Client: What is the target, and where does the binder sit?

Consultant: It is a YCII-related domain-containing protein from Didymodactylos carnosus, possibly just one domain of it. The site spans a helix near its N-terminus and a patch of helix, loop and strand toward its C-terminus.

Client: The target sequence is: MLSSLRRLVNTKYLTPVRLSSLSQTPQKSENDVKLYILEYHYVKDATEKRQPYREEHLKLASKLAKANKIILAGATEQPPTGGVLIWRNTSVEEITEFVRKDPYVQNGVVTKWTIKPFLAVVGAKEFSNDLLKV

The starting design, a 66-residue minibinder, is: MEEFRKRVERFQKNQDGSYYGESGEKEAKTAEDYAEILPDIIEFNFPDTTEEEKDVIFEVFDEKLQ

Structure prediction before any mutation:
């Protein structure tokens, strides 16, 4: 009934290996944080593997951009190896909920994600002074 | 259950053993490799699953090793 792999994991489950920083960011005072960076790392061949989920992924991100919660989002490199989503007016909890609902994450296109406070000190004119940490 | 298994199959096929360890990108190839990473995969990607659902997850990944 139990697979061989499950039996092996049961032998070792008391000390599970944590995937490096896969799930969460360090806890900082969230009340002071103006911006966050959500970073994704993709699997190999992500261009092809993400294709069935790309429309819904962009729809979710666009909705948050229209709500002023995502400032800018995009893939890194060509062909893409990851993604960066820059957030405002939000919390680690809200960003984590986006990650859990993201079809890229649910369907295994993302191998790692991190959420980091982004302490902006310099910005172009279109970025309000209230986004910058003095 | 059948839809859950299909999601697990898509997840496994897309990752195909790729994971990000403490020292960067890695590839799980052996049963021991998968045994080390699957608890974390389940905790984050398949939370609040029943023991029966966990059995399905392990079956899908074990089939990959065949």
């Amino acid at each position: 009934m139990l697979s061989s792999l499950r039996r092996l994991v049961n032998t070792k489950y008391l000390t599970p290996v944590r995937l490096s920083s896969l799930s969460q960011t360090p806890q900082k005072s969230e009340n002071d944080v103006k911006l966050y960076i959500l970073e994704y790392h993709y699997v190999k061949d992500a261009t092809e593997k993400r294709q069935p989920y790309r429309e819904e992924h962009l729809k979710l991100a666009s909705k948050l951009a229209k709500a002023n919660k995502i400032i800018l989002a995009g893939a890194t490199e060509q062909p893409p190896t990851g993604g960066v989503l820059i957030w405002r007016n939000t919390s680690v909890e809200e960003i984590t909920e986006f990650v859990r609902k993201d079809p890229y994450v649910q369907n295994g296109v993302v191998t790692k994600w991190t959420i980091k406070p982004f302490l902006a000190v310099v910005g172009a004119k279109e970025f309000s002074n209230d986004l910058l940490k003095v | 259950m059948e839809e859950f298994r299909k999601r697990v199959e898509r997840f496994q096929k897309n990752q195909d053993g790729s994971y990000y360890g403490e020292s960067g990108e890695k590839e799980a190839k052996t049963a021991e490799d998968y045994a080390e990473i699957l608890p974390d995969i389940i905790e984050f990607n398949f939370p609040d699953t029943t023991e029966e659902e966990k059995d399905v997850i392990f079956e899908v990944f074990d089939e990959k090793l065949q």

How do they meet?

Consultant: The binder's first helix lies against target Gln106, Asn107 and Gly108, while its second and third gather around target Leu5, Arg6 and Val9. All structures and outcomes here come from computation, not measurement.

Client: Round one is p.Arg7Phe/p.Ile37Arg. Binder Arg7 hydrogen-bonds to the backbone of target Gln106, and Ile37 has no stable contact. Will this let the binder engage the target more strongly?

Consultant: No, less strongly, the predictions say, and the variant has no reliable placement. Phenylalanine cannot supply arginine's side-chain hydrogen bond, though either mutation could be responsible.

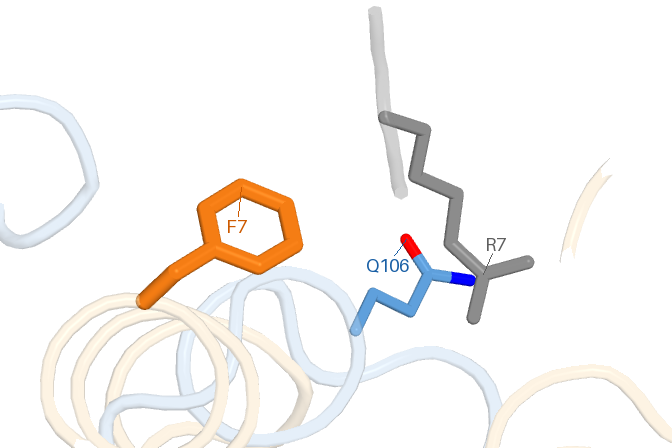
p.Arg7Phe overlaid on the earlier pose near target Gln106, with the old side chain gray, the new one orange and target residues blue. In every panel, a dashed line is a polar contact in that particular model; the text goes by what most predictions agree on, which may be fewer bonds.

Client: Binder Phe58, in the third helix, rests against target Leu5, Arg6 and Val9. Is p.Phe58Tyr likely to make the binder stickier?

Consultant: Yes, likely stickier, and it becomes the running best. Tyrosine keeps an aromatic ring against the same three residues. The contacts don't show what its hydroxyl adds.

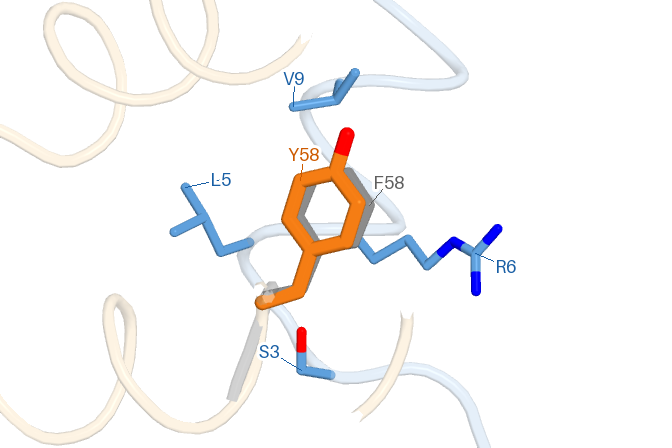
p.Phe58Tyr beside target Leu5, Arg6 and Val9.

Client: In the running best, binder Phe44 lies against target Trp113, and Pro47, in the following loop, grazes target Arg100. Which direction does binding move with p.Phe44Leu/p.Pro47Phe?

Consultant: Upward, as modelled, so both carry forward. Leu44 keeps the packing and adds a hydrogen bond from its backbone to target Trp113, while Phe47 settles against target Arg100 and Trp113. A ring suits the flat faces of arginine and tryptophan, which may explain the gain, but neither mutation appears alone.

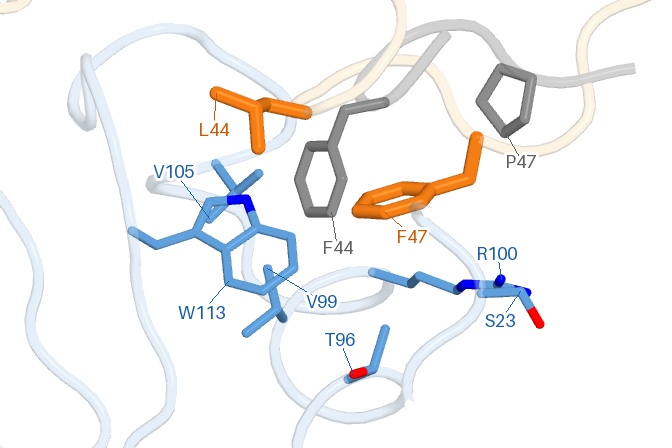
p.Phe44Leu/p.Pro47Phe near target Arg100 and Trp113.

Client: Binder Glu36, in the second helix, only brushes target Tyr13. What's the verdict on p.Glu36Lys?

Consultant: Unfavourable, with far weaker predicted binding and no dependable pose. So light a contact doesn't explain that. Perhaps added positive charge sits badly near the target's lysines and arginines.

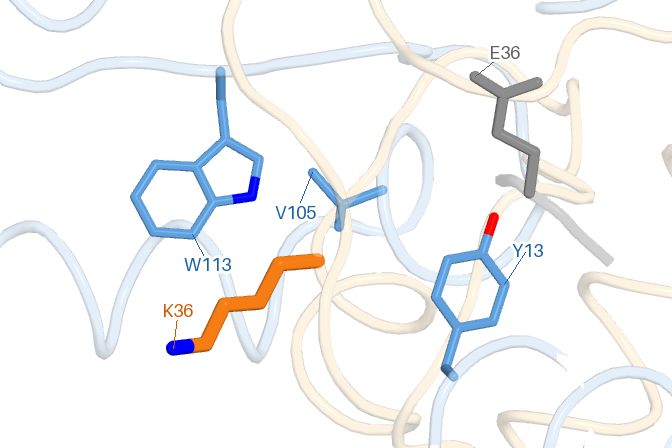
p.Glu36Lys overlaid on the earlier pose near target Tyr13, Val105 and Trp113.

Client: Binder Tyr34 touches target Leu5, Ala35 nestles against target Leu8 and Val9, and Asp55 forms a salt bridge with target Arg6. Does p.Tyr34Phe/p.Ala35Gly/p.Asp55Asn raise, lower or preserve binding?

Consultant: It lowers predicted binding sharply. Phe34 still touches target Leu5, but Gly35 only skims the target helix, and Asn55 makes just a hydrogen bond to target Arg6. Binder Tyr20, Glu32 and Glu51 also lose contacts with target His41, Lys12 and Arg6, respectively. Losing both a snug methyl group and a charge pair plausibly loosens the fit.

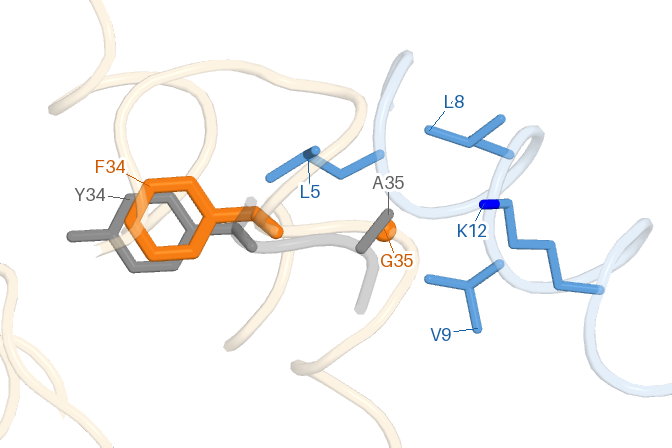
p.Ala35Gly and p.Tyr34Phe beside target Leu5, Leu8, Val9 and Lys12.

Client: Binder Arg10 hydrogen-bonds to target Asn107, and Glu59 hardly reaches target Met1 and Ser3. Does p.Arg10Phe/p.Glu59Tyr bind more tightly or more loosely than the running best?

Consultant: Much more loosely, by prediction, with no settled position on the target. Phe10 has no polar group to offer target Asn107, a possible cause, although the third helix also loses a negative charge.

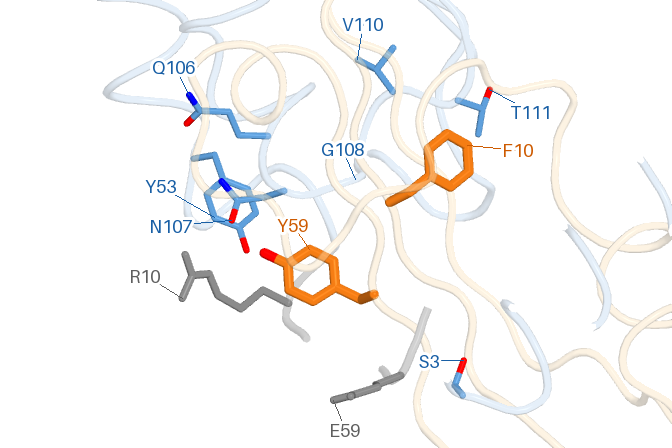
p.Arg10Phe/p.Glu59Tyr overlaid on the earlier pose near target Asn107 and Ser3.

Client: Binder Asn14 hydrogen-bonds with target Lys49 and Asn107 and touches Gly108. Binder Glu32 pairs with target Lys12, and binder Asn45 rests on target Val105. Will p.Asn14Leu/p.Glu32Trp/p.Asn45Trp let it engage more strongly?

Consultant: No, far less strongly in the model, which cannot place it with confidence. Three polar side chains become greasy ones, two very bulky. Lost polar pairing and crowding are both plausible.

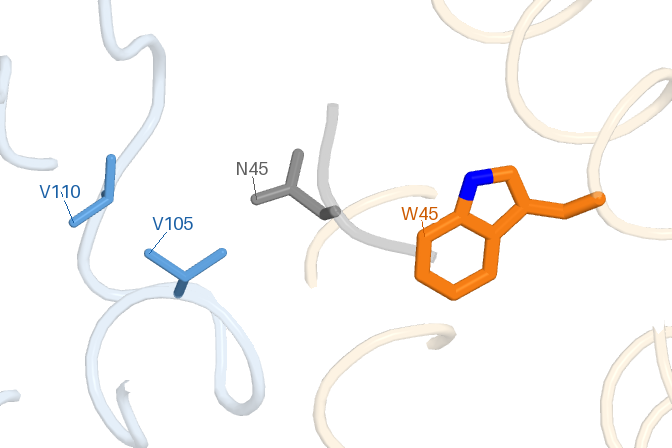
p.Asn45Trp overlaid on the earlier pose near target Val105 and Val110.

Client: Binder Phe11, in the first helix, covers target Asn107 and Gly108. Is p.Phe11Val likely to make it stickier?

Consultant: No, likely much less sticky, and no trustworthy pose emerges. Glycine leaves the target's backbone open to a broad, flat ring. Valine is probably too short to cover it, and it favours helices less.

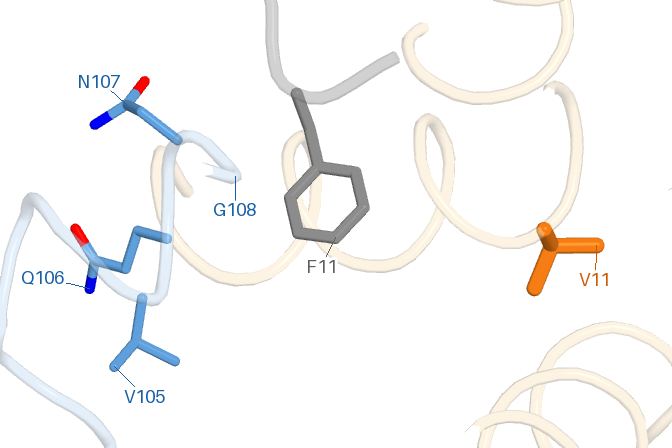
p.Phe11Val overlaid on the earlier pose near target Asn107 and Gly108.

Client: Binder Leu44 holds target Trp113 through packing and a backbone hydrogen bond, and binder Tyr58 lies on target Leu5, Arg6 and Val9. Which way does binding move with p.Leu44Met/p.Tyr58Asp?

Consultant: Steeply downward, as computed, leaving the placement uncertain. Methionine is a mild swap, so I suspect Asp58, which puts a small charged group where a ring covers hydrophobic surface. The pairing prevents a firm answer.

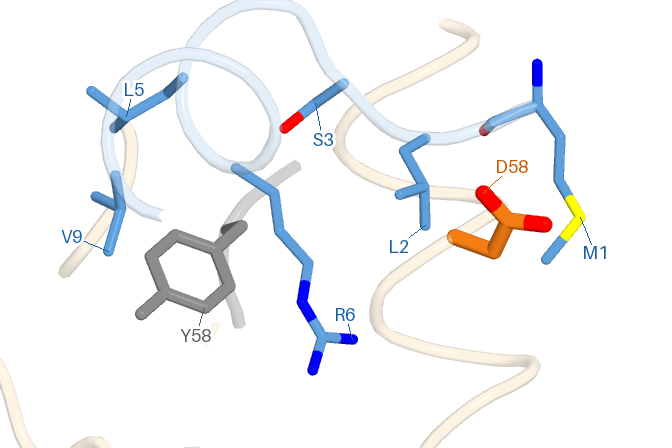
p.Tyr58Asp overlaid on the earlier pose near target Leu5, Arg6 and Val9.

Client: Binder Gln15, in the loop after the first helix, touches target Gly108 and hydrogen-bonds to the backbone of target Val110. What's the verdict on p.Gln15Pro?

Consultant: Strongly unfavourable for predicted binding, with no convincing pose. Proline restricts the backbone and lacks an amide hydrogen, so it may bend this loop out of a useful shape.

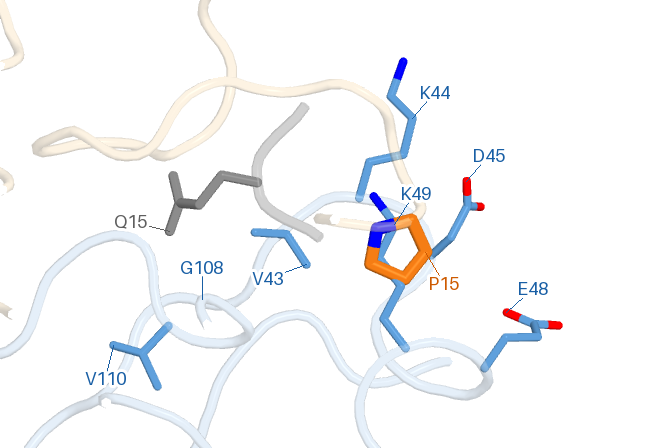
p.Gln15Pro overlaid on the earlier pose near target Val43, Gly108 and Val110.

Client: Binder Tyr34 meets target Leu5, Leu44 meets target Trp113, and Tyr58 meets target Leu5, Arg6 and Val9. Does p.Tyr34Phe/p.Leu44Phe/p.Tyr58Phe raise, lower or preserve binding?

Consultant: It lowers it greatly in the predictions, and the binder finds no clear seat. Two mutations merely restore starting residues, so the size of the drop is puzzling. Phe44 might crowd Phe47, or the Tyr34 hydroxyl might matter, since both variants lacking it fare badly.

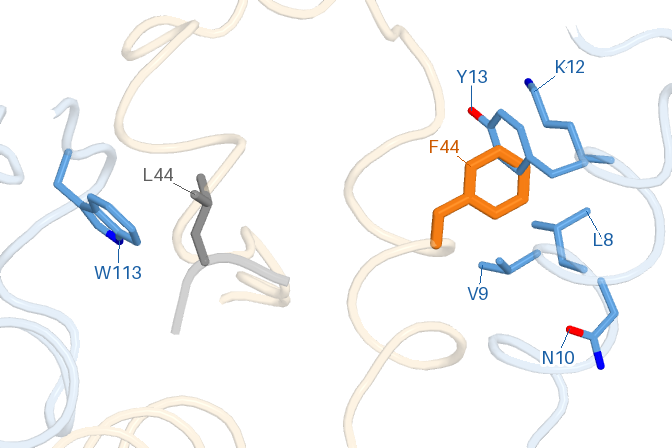
p.Leu44Phe overlaid on the earlier pose near target Tyr13 and Trp113.

Client: Binder Phe61 grazes target Leu5, while Asp62 touches target Ser3 and Leu5 and hydrogen-bonds to the backbone of target Ser4 and Leu5. Does p.Phe61Leu/p.Asp62Asn bind more tightly or more loosely?

Consultant: Far more loosely, the modelling suggests, without a reliable pose. Aspartate suits the exposed backbone amides at the start of a helix, and neutral asparagine may cap the target's less well. Leu61 could also disturb the binder's own packing.

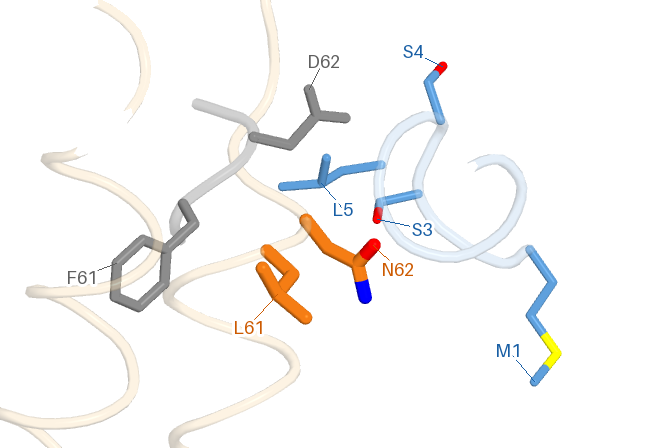
p.Phe61Leu/p.Asp62Asn overlaid on the earlier pose near target Ser3, Ser4 and Leu5.

Client: Binder Phe11 lies over target Asn107 and Gly108, and Tyr20, in the binder's strand, leans on target His41 and Lys112. Will p.Phe11Leu/p.Tyr20Lys let it engage more strongly?

Consultant: No, it is expected to engage much less strongly, and its position is unresolved. Leucine, like valine, lacks a flat face, and Lys20 could repel target Lys112. Either might account for it.

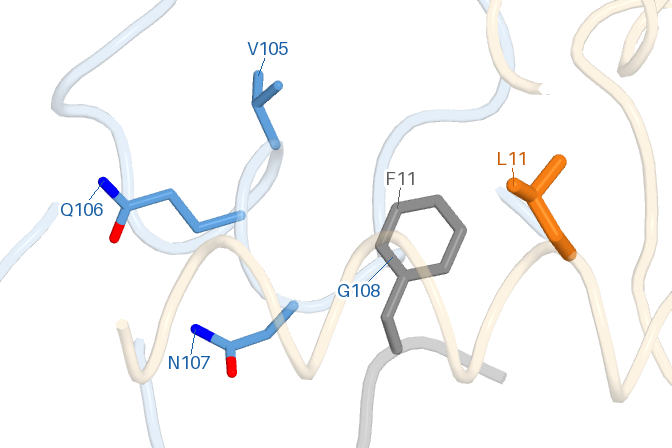
p.Phe11Leu overlaid on the earlier pose near target Asn107 and Gly108.

Client: Binder Gln15 contacts target Gly108 and the Val110 backbone, Glu22 sits in a loop with no lasting contact, and Tyr58 covers target Leu5, Arg6 and Val9. Is p.Gln15Phe/p.Glu22Ser/p.Tyr58Phe likely to make it stickier?

Consultant: Yes, likely stickier, and all three enter the running best. Phe15 packs against target Val43 and Thr111, Ser22 brushes target His41 and Lys112, and Phe58 keeps the same partners. Binder Tyr20 leaves target His41 and Lys112, but binder Asp16 gains a salt bridge with target Lys49, and binder Ser18 gains packing and a backbone-to-backbone hydrogen bond with target Lys44.

The loop and strand seem to reseat, though no single mutation can take the credit. Since Phe15 drops the hydrogen bond to target Val110, proline's trouble there is more plausibly its shape.

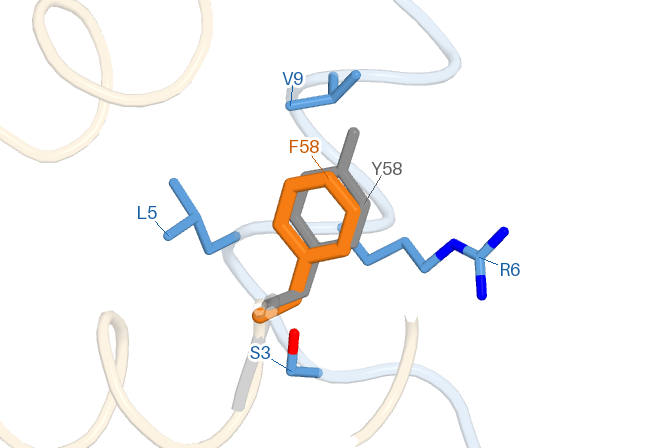
p.Tyr58Phe beside target Leu5, Arg6 and Val9.

Client: Binder Asp16 now has that salt bridge with target Lys49. Which direction does binding move with p.Asp16Gln?

Consultant: Downward, by prediction. Gln16 makes only glancing contact with target Lys49. As the sole mutation, it suggests that the charge pair contributes.

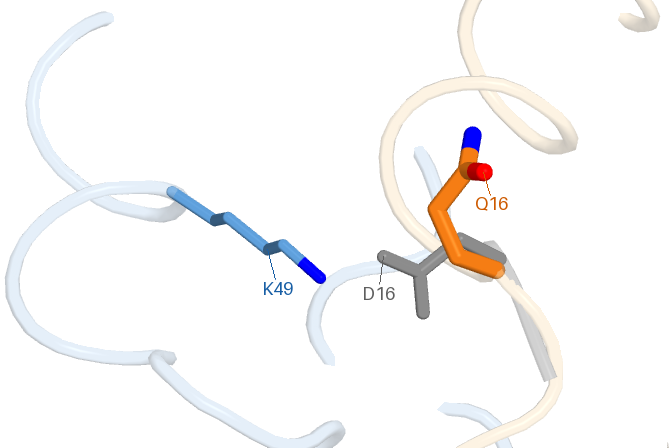
p.Asp16Gln beside target Lys49.

Client: Binder Arg10 hydrogen-bonds to target Asn107, and binder Phe11 covers target Asn107 and Gly108. What's the verdict on p.Arg10Trp/p.Phe11Gln?

Consultant: Very unfavourable for computed binding, with no credible pose. Arginine's flexible polar reach and phenylalanine's ring vanish together. The result fits the earlier rounds at both positions without separating them.

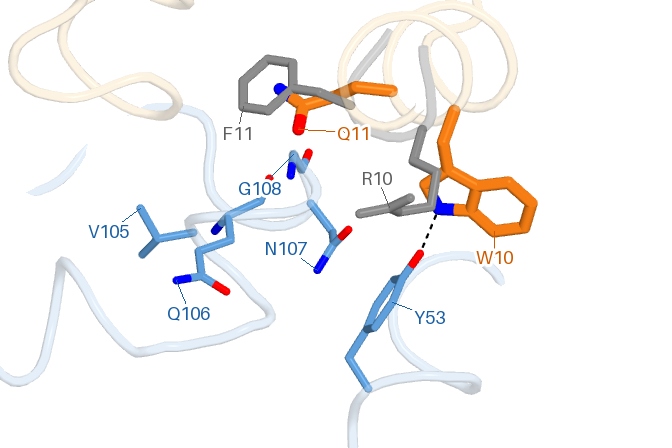
p.Arg10Trp/p.Phe11Gln near target Tyr53, Asn107 and Gly108.

Client: Binder Glu32 lies against target Lys12 and forms a salt bridge with it. Does p.Glu32Lys raise, lower or preserve binding?

Consultant: It lowers predicted binding. Lys32 scarcely meets target Leu8 and Lys12, and binder Glu51 loses its backbone hydrogen bond to target Arg6. Repulsion probably replaces attraction, shifting the fit along the target helix.

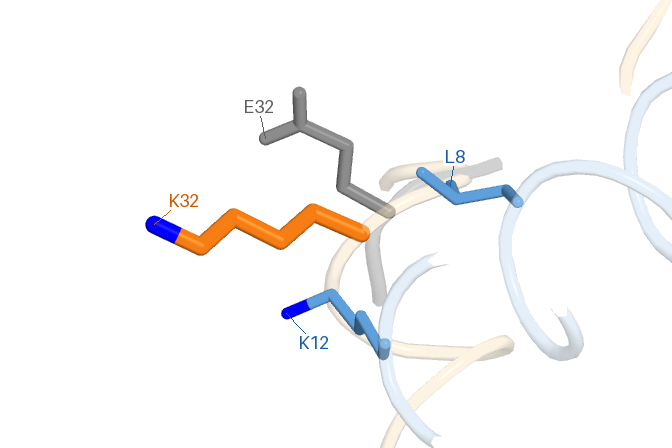
p.Glu32Lys beside target Leu8 and Lys12.

Client: Which design is best overall?

Consultant: The one from round fourteen, which differs from the start by p.Gln15Phe/p.Glu22Ser/p.Phe44Leu/p.Pro47Phe. Its predicted binding is far better, and its interface is modelled with confidence.

Its sequence is: MEEFRKRVERFQKNFDGSYYGSSGEKEAKTAEDYAEILPDIIELNFFDTTEEEKDVIFEVFDEKLQ

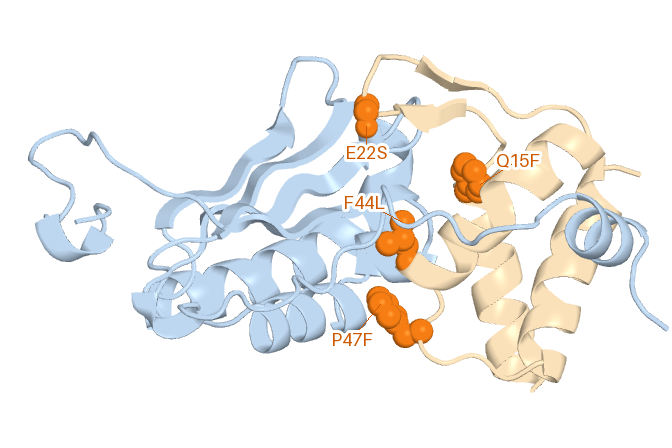
The whole final complex, with the target pale blue, the binder pale orange and side chains that differ from the start as orange spheres.

Client: So what does this target want from a binder?

Consultant: The predictions favour hydrophobic patches edged with acidic residues. On the target's N-terminal helix, that means a ring at binder position 58, with Tyr34, Ala35 and Leu38 alongside. Elsewhere they favour binder Phe11 over target Asn107 and Gly108, Phe15 against target Val43 and Thr111, and Leu44 with Phe47 at target Trp113.

Binder Asp16 and Glu32 should stay acidic for target Lys49 and Lys12, as single mutations indicate. With less direct support, the models favour binder Glu51 and Asp55 at target Arg6, Asp62 at the start of that helix, and polar Arg7, Arg10 and Asn14 around target Gln106 and Asn107. Binder Ser18 and Tyr20 add backbone pairing with target Lys44 and Tyr42.

The predictions argue against lysine at binder positions 32 or 36, proline at 15 and losing the ring at 11. From combined mutations only, they also discourage glycine at 35, aspartate at 58 and trading polar contacts for bulky hydrophobic side chains.